Single-domain antibody designs against a Holliday junction resolvase: substitutions and their predicted effects

The target was a Holliday junction resolvase from the TACK group of archaea, an enzyme that cuts four-way DNA junctions. The binder was a nanobody of 119 residues, and both chains were numbered sequentially from the first residue shown.

Target sequence: MNRQYARGRAYEYKALIKLREEGWLAQRSAASHSPIDIFAGKGAQTVLIQIKSGKARVKEADRQVLREWAQAFNAKAEIWHFQKRKAISVELVFP
Starting binder sequence: QVQLVESGGGLVQPGGSLRLSCAASGFTFSSYDMYWVRQAPGKGPEWLSHMSYDGDPPKYTDSVKGRFTISRDNAKNTLYLQMNSLKPDDTAVYYCVAHYPFRTALDYWGQGTQVTVSS

Backbone model:
Amino acid sequence: MNRQYARGRAYEYKALIKLREEGWLAQRSAASHSPIDIFAGKGAQTVLIQIKSGKARVKEADRQVLREWAQAFNAKAEIWHFQKRKAISVELVFP
Amino acid sequence: QVQLVESGGGLVQPGGSLRLSCAASGFTFSSYDMYWVRQAPGKGPEWLSHMSYDGDPPKYTDSVKGRFTISRDNAKNTLYLQMNSLKPDDTAVYYCVAHYPFRTALDYWGQGTQVTVSS
């Protein structure tokens, strides 16, 4: 298994655990070139989540793609930032 | 009770400037990420700018980069948007949004302030 791929999967699993602890039903997106890594639901709310790791800057064009998907799904969109030795930071993208 | 109250909107000529304020109460302002979002008639919301709680550099959408400046004053629980070189396309309702970055889907919205850029 590729180390970079395995590390990305680990962050996705950490996000799923946190979502489920907060009472969300959540699942990873299937392996594809989708901008959405996780989708989650709780009551009438739907959240589409992209996982980012490291210090790499998220481009505004990438945020705009997430907003288009969130609009299509009538959902919120968030970016979850994972950095070494830091708490997970959730960035609101839409609405 | 959380409240966000935007002010400073109004009518301004093209090329003019406005400064928007958002007074916050009911939460620990310094722990929240803050955003400006606008919505023009017949269009979807446009996410303009945000400041993280932890002092990372502000982010801007391309359409306002270089013209708009977001800032916050944690001592006054207030978010600002300095808008320069205003264009008719900047006409919209401008919303202040607060988001708690350590929990899913925890955000609050103000009621908005109208900005109209017209001759």

No experiment was done: the structures and every reported effect on binding were computed.

The target site combined a strand surface (V90, E91, L92, V93), a greasy patch (L19, W24, V47, W80) and charged residues, among them K18, E22, E60, R63, K76 and E78. In the starting model, binder Y35 in CDR1 packed on target L92 and hydrogen-bonded to its backbone. In the binder's CDR3, H99 lay on V90, E91 and L92, P101 formed a backbone-to-backbone hydrogen bond with V90, T104 sat in the greasy patch, and D107 formed a salt bridge with K76. Framework residues P45, W47 and W109 covered F94, P95 and their neighbors. In each trial, substitutions were made in the reference, the best design so far, which at first was the starting design.

Trial 1. The substitutions F102L/T104V, both in CDR3, were predicted to impair binding greatly, and the reference was kept. F102 had made a backbone hydrogen bond to target K18 and packed on A87. T104 had packed on L19, W24, V47 and W80 and hydrogen-bonded to E22. Valine kept a similar size but gave up the hydroxyl. The variant could not be placed reliably on the target, so its contacts could not explain the result.

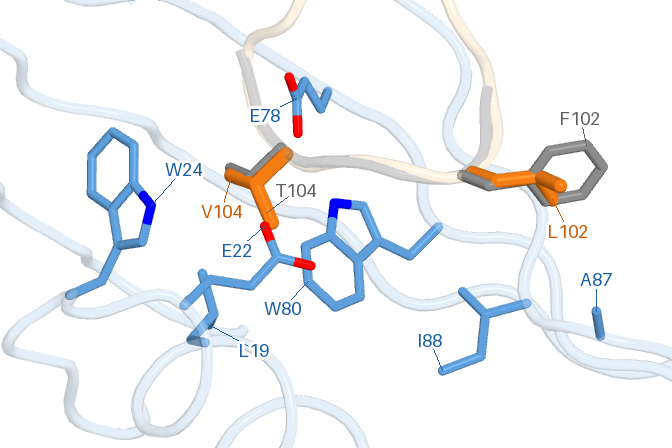
Close-up of F102L/T104V, with the old side chains in gray, the new ones in orange and target residues, including L19, E22, W24 and W80, in blue. Only one of the repeated predictions is pictured each time, with dashes for its possible hydrogen bonds; only those that persist from model to model count as bonds in the text.

Trial 2. Y35W in CDR1 was combined with F102Y/R103K in CDR3, and the set was predicted to diminish binding greatly; the reference stayed. Y35 had both packed on L92 and hydrogen-bonded to its backbone, whereas R103 had only brushed E22 and V90. Tryptophan is bulkier than tyrosine and may have fitted poorly against L92, but the model gave no dependable pose and the three changes could not be separated.

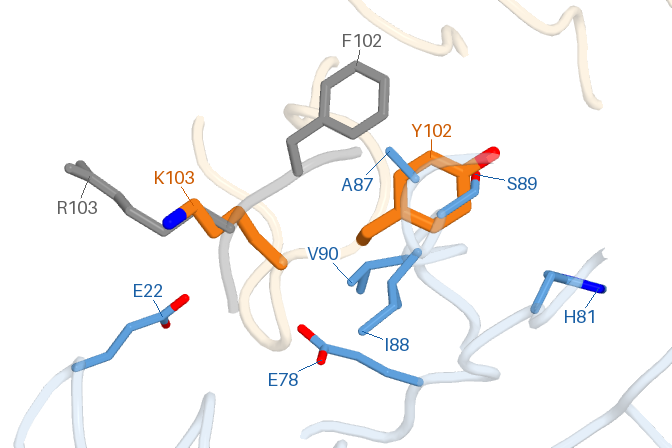
Close-up of F102Y/R103K, with the variant laid onto the earlier design's pose, near target residues E22, A87, I88, S89 and V90.

Trial 3. For P101S/T104I, both in CDR3, the prediction was again a large loss of binding, and the reference did not change. P101 had paired with V90 through backbone atoms, and T104 had occupied the patch around W24 and W80. Isoleucine is greasier than threonine and in principle suited that patch. Serine lacks proline's rigid ring, which may have left the loop less well held, though no trustworthy pose was available to test this.

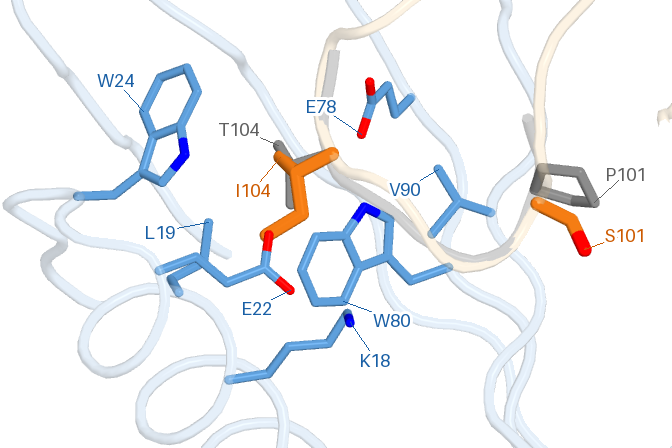
Close-up of P101S/T104I near target residues L19, E22, W24, W80 and V90.

Trial 4. K59R in CDR2 and L106K in CDR3 were together predicted to improve binding, and the pair became the new reference. K59 had made no steady contact with the target; R59 formed salt bridges with E60 and E91 and packed on R63, despite the like charge there. Position 106 touched nothing before or after. T104 exchanged its hydrogen bond to E22 for one to E78, and W47 lost its bond to the backbone of V93. The new salt bridges plausibly helped, but the trial did not isolate them from L106K.

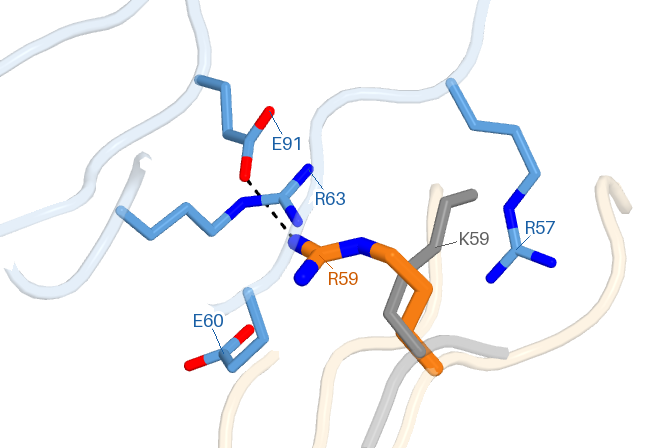
Close-up of K59R near target residues R57, E60, R63 and E91.

Trial 5. G55D in CDR2 was joined by K106L, which restored the starting residue in CDR3. Binding was predicted to be greatly impaired, and the reference with R59 and K106 was retained. Neither G55 nor K106 had made steady contact with the target, and the variant had no reliable pose. The contacts therefore offered no explanation.

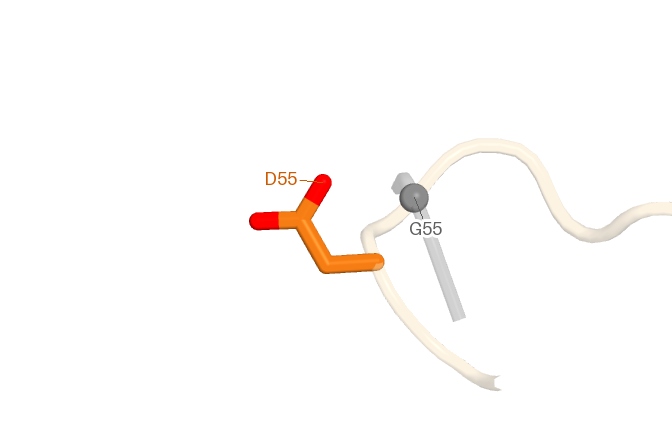
Close-up of G55D, where no target residue is close enough to be drawn.

Trial 6. H99R/T104I, both in CDR3, were predicted to diminish binding greatly, so the reference stood. H99 had packed on V90, E91 and L92 and hydrogen-bonded to the backbone of V90. R99 instead formed a salt bridge with E78 but came close to K76, a like charge that may have been unfavorable. I104 packed well, on K18, L19, E22, W24 and W80, yet the whole pose shifted and W47 lost its packing on R67.

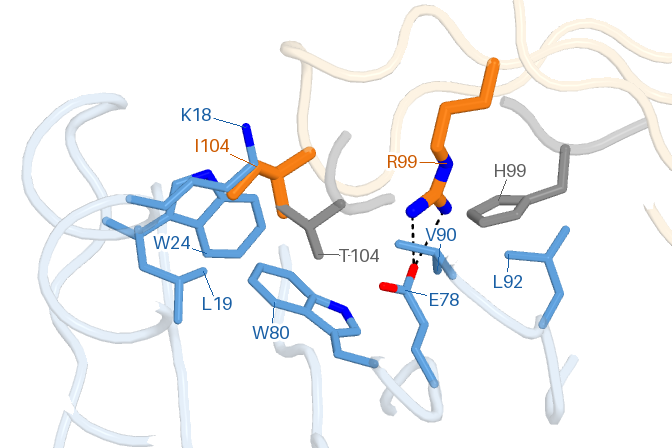
Close-up of H99R/T104I near target residues L19, W24, E78, W80, V90 and L92.

Trial 7. With Y100N/T104I/D107E, all in CDR3, predicted binding was essentially unchanged, and the reference was not replaced. Position 100 made no steady contact in either form. I104 gave up the hydrogen bond to E78 but packed on K18, L19, E22, W24 and W80. E107 preserved both the salt bridge with K76 and the packing on L92, as expected of a side chain with the same charge. The greasy contacts gained by isoleucine may have offset the lost hydrogen bond.

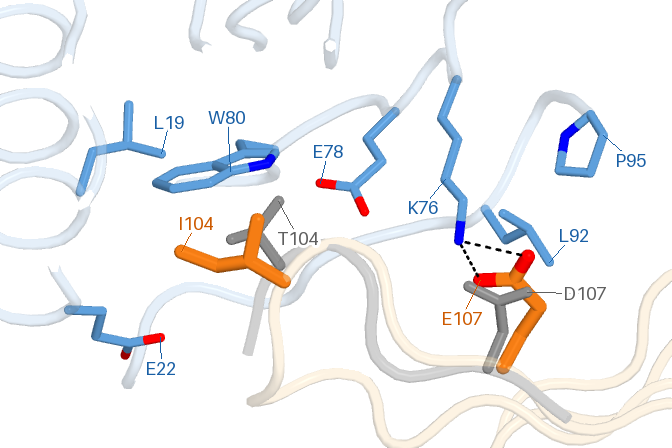
Close-up of T104I/D107E near target residues L19, E22, K76, W80 and L92.

Trial 8. Y35L in CDR1 and R59K in CDR2 were predicted to impair binding greatly, and the reference carried on. L35 still packed on L92 but lost the hydrogen bond to its backbone. K59 kept a positive charge and its packing on R63, yet formed no salt bridge with E60 or E91, a loss that may have contributed. Elsewhere, W47 no longer packed on L92, and F102 lost its backbone hydrogen bond to K18.

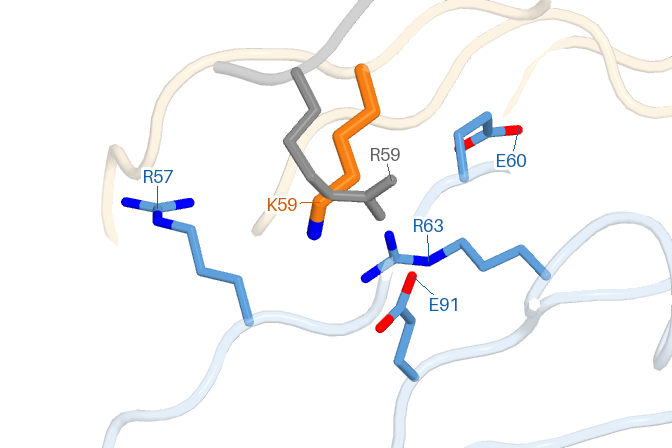
Close-up of R59K near target residues R57, E60, R63 and E91.

Trial 9. R59K in CDR2 was tested with P101G/R103Q in CDR3, and a large drop in binding was predicted; the reference remained. R59 had bridged E60 and E91, P101 had paired with the backbone of V90, and R103 had packed on E22 while lying near the like-charged K42. Glycine is far more flexible than proline and may have loosened the loop. With no dependable pose, the three changes could not be told apart.

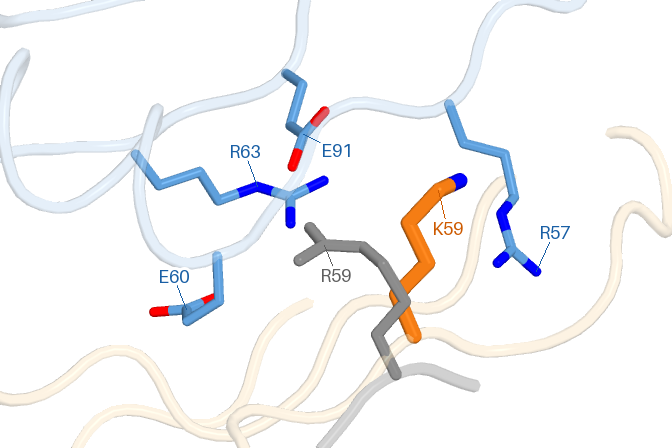
Close-up of R59K near target residues R57, E60, R63 and E91.

Trial 10. Y35F in CDR1 and P101I in CDR3 were predicted to diminish binding greatly, leaving the reference in place. Phenylalanine retained the aromatic ring but not the hydroxyl that had allowed Y35 to hydrogen-bond to the backbone of L92. Isoleucine put a flexible, greasy side chain where P101 had paired with V90. The model did not settle on a reliable pose, so neither change could be blamed.

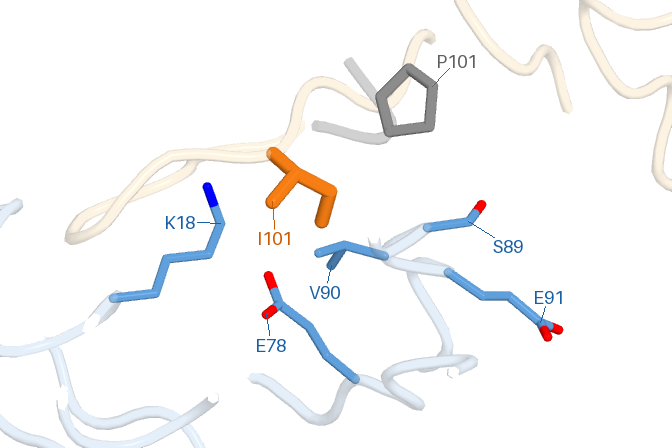
Close-up of P101I, with the variant laid onto the earlier design's pose, near target residues K18, E78, S89, V90 and E91.

Trial 11. D33E in CDR1 and A105S in CDR3 were predicted to impair binding, though less severely than many other sets, and the reference was kept. D33 had only grazed V90, and E33 made no steady contact. S105 gained hydrogen bonds to Q45 and K76, kept its packing on W24 and its backbone bond to E78, but lost its packing on K76. On balance these contacts looked no poorer, so they did not explain the loss.

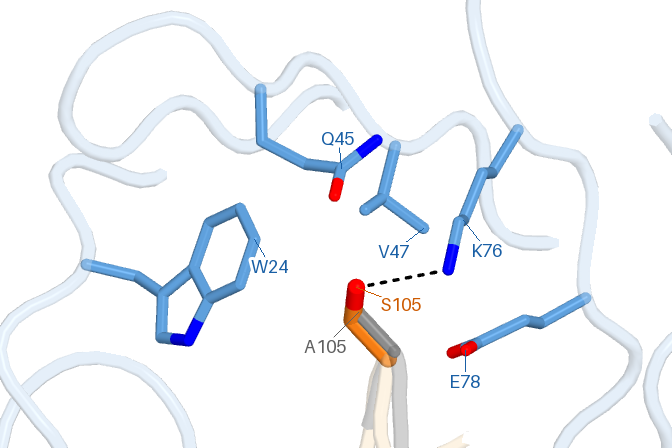
Close-up of A105S near target residues W24, Q45, V47, K76 and E78.

Trial 12. R59Y in CDR2 and R103L in CDR3 were predicted to diminish binding greatly, and the reference was unchanged. Y59 merely grazed R63, and both salt bridges, to E60 and E91, were gone. L103 still packed on E22 and no longer placed a like charge near K42. The likeliest reason was the loss of positive charge beside the two glutamates, although R103L was not tested separately.

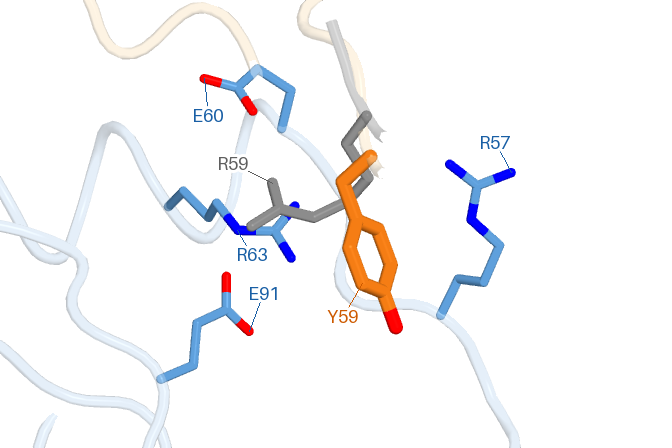
Close-up of R59Y near target residues R57, E60, R63 and E91.

Trial 13. Y35W in CDR1 and V97F at the start of CDR3 led to a large predicted loss of binding, and the reference held. Y35 had packed on L92 and hydrogen-bonded to its backbone, while V97 had only a marginal contact with L92. Both replacements were larger, and the added bulk may have crowded this region. No trustworthy pose was obtained to confirm it.

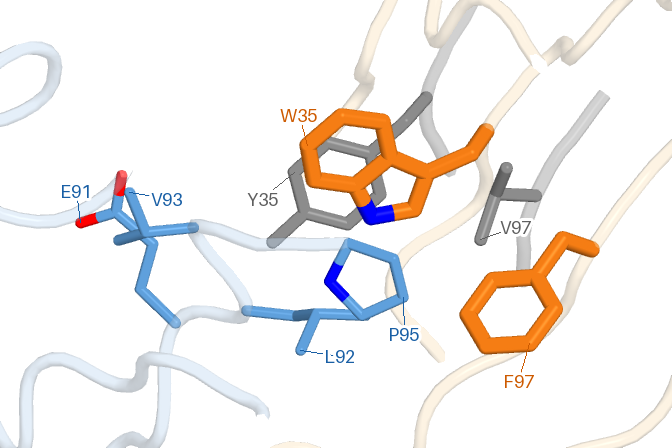
Close-up of Y35W/V97F near target residues E91, L92, V93 and P95.

Trial 14. Y35L in CDR1 with T104I/D107E in CDR3 was predicted to boost binding, and this variant became the new reference. L35 packed on L92 without the former hydrogen bond. I104 packed on L19, W24, V47 and W80, and E107 kept its salt bridge with K76 despite lying near the like-charged E78. P45 gained packing on P95, while W47 lost L92 and F102 lost both K18 and A87. Better greasy packing by I104 may have contributed, but the three changes were not separated.

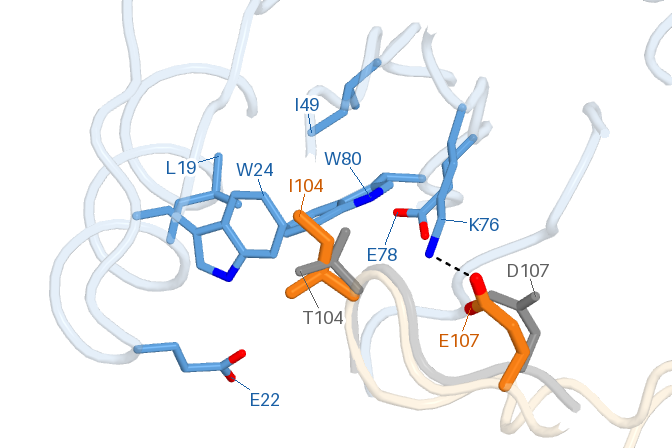
Close-up of T104I/D107E near target residues L19, W24, K76, E78 and W80.

Trial 15. R59K in CDR2 and I104T in CDR3, the latter restoring the starting residue, were predicted to impair binding greatly; the reference was retained. R59 had bridged E60 and E91, and I104 had filled the patch formed by L19, W24, V47 and W80. Threonine is smaller and more polar, so it may have filled that patch less well. The variant had no reliable pose, and the two effects remained entangled.

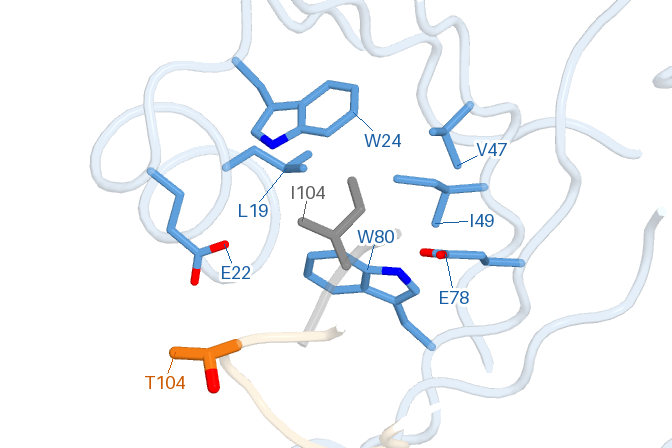
Close-up of I104T, with the variant laid onto the earlier design's pose, near target residues L19, W24, V47, E78 and W80.

Trial 16. Y100N/F102G, both in CDR3, were predicted to improve binding, and the pair was carried into the reference. Y100 had made no steady contact and F102 had only skimmed I88 and S89; neither replacement touched the target steadily. Nearby, I104 gained K18 but lost V47, A105 added a backbone hydrogen bond to K76, and E107 packed on L92. Removing two large aromatic side chains that contributed little contact may have cost nothing, but the source of the gain was unclear.

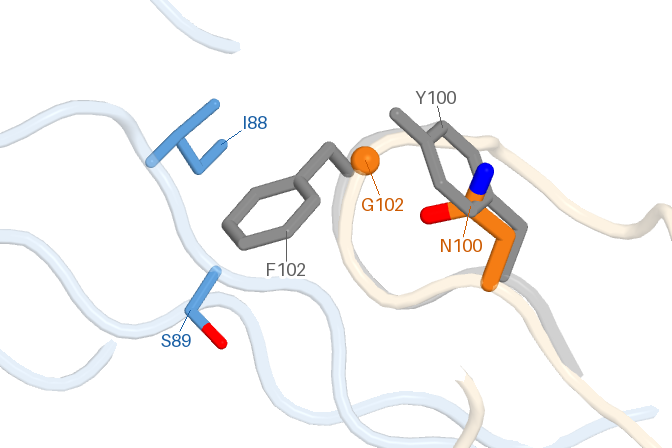
Close-up of Y100N/F102G near target residues I88 and S89.

Trial 17. R59Q in CDR2 and H99D/I104V in CDR3 were predicted to diminish binding greatly, and the reference was not replaced. Glutamine carries no charge and could not form the salt bridges that R59 had made with E60 and E91, a plausible part of the loss. H99 had packed on V90 and L92, and I104 on K18, L19, W24 and W80. The variant could not be positioned with confidence, so the three changes could not be ranked.

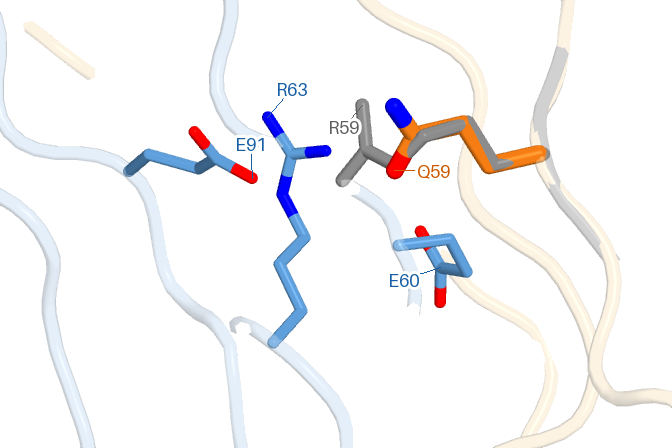
Close-up of R59Q, with the variant laid onto the earlier design's pose, near target residues E60, R63 and E91.

Trial 18. I104E/E107D, both in CDR3, were predicted to impair binding greatly, and the reference stayed as it was. E104 lost all steady contact with K18, L19, W24 and W80, probably because a charged side chain suits a greasy patch poorly. D107 kept the salt bridge with K76 but not the packing on K76 and L92. A105 also lost its packing on W24 and its backbone hydrogen bond to E78.

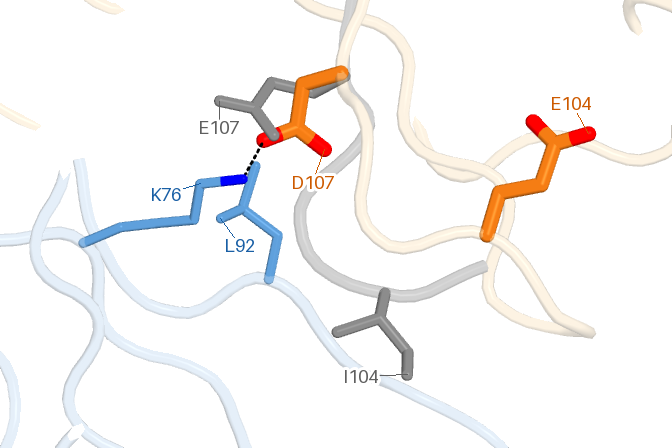
Close-up of I104E/E107D, with the old binder laid onto the new pose, near target residues K76 and L92.

The best design overall was the variant from trial 16. It carried Y35L, K59R, Y100N, F102G, T104I, L106K and D107E, and its predicted binding was far better than that of the starting design, with moderate confidence in the modelled interface.

Final binder sequence: QVQLVESGGGLVQPGGSLRLSCAASGFTFSSYDMLWVRQAPGKGPEWLSHMSYDGDPPRYTDSVKGRFTISRDNAKNTLYLQMNSLKPDDTAVYYCVAHNPGRIAKEYWGQGTQVTVSS

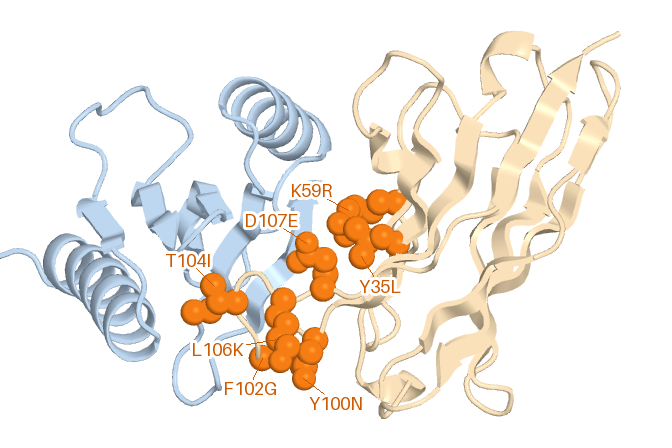
The whole final complex, with the target in pale blue, the binder in pale orange and the side chains that differ from the starting design as orange spheres.

What this target wants from a binder, as far as the predictions show, is a few well-matched side chains around a steady CDR3. At position 59 they favor arginine, which can bridge E60 and E91; lysine, tyrosine and glutamine all did badly, though always alongside other changes. Position 104 calls for a side chain that fills the patch of L19, W24 and W80. Isoleucine served in the best design and threonine in earlier ones, but isoleucine did not rescue poor partners, and glutamate lost the patch.

Position 107 needs an acid to pair with K76, and both aspartate and glutamate did so. At position 35, leucine packing on L92 was accepted in the best design and tyrosine in earlier ones, while sets with tryptophan or phenylalanine fared badly. Proline at 101 and histidine at 99 are best left alone, since every set that changed them was predicted to bind far worse. Alanine at 105 is also the safer choice, on the evidence of one paired test. Large aromatic side chains at 100 and 102 appear dispensable. P45, W47 and W109 contributed framework contacts but were never varied, so their importance remains untested.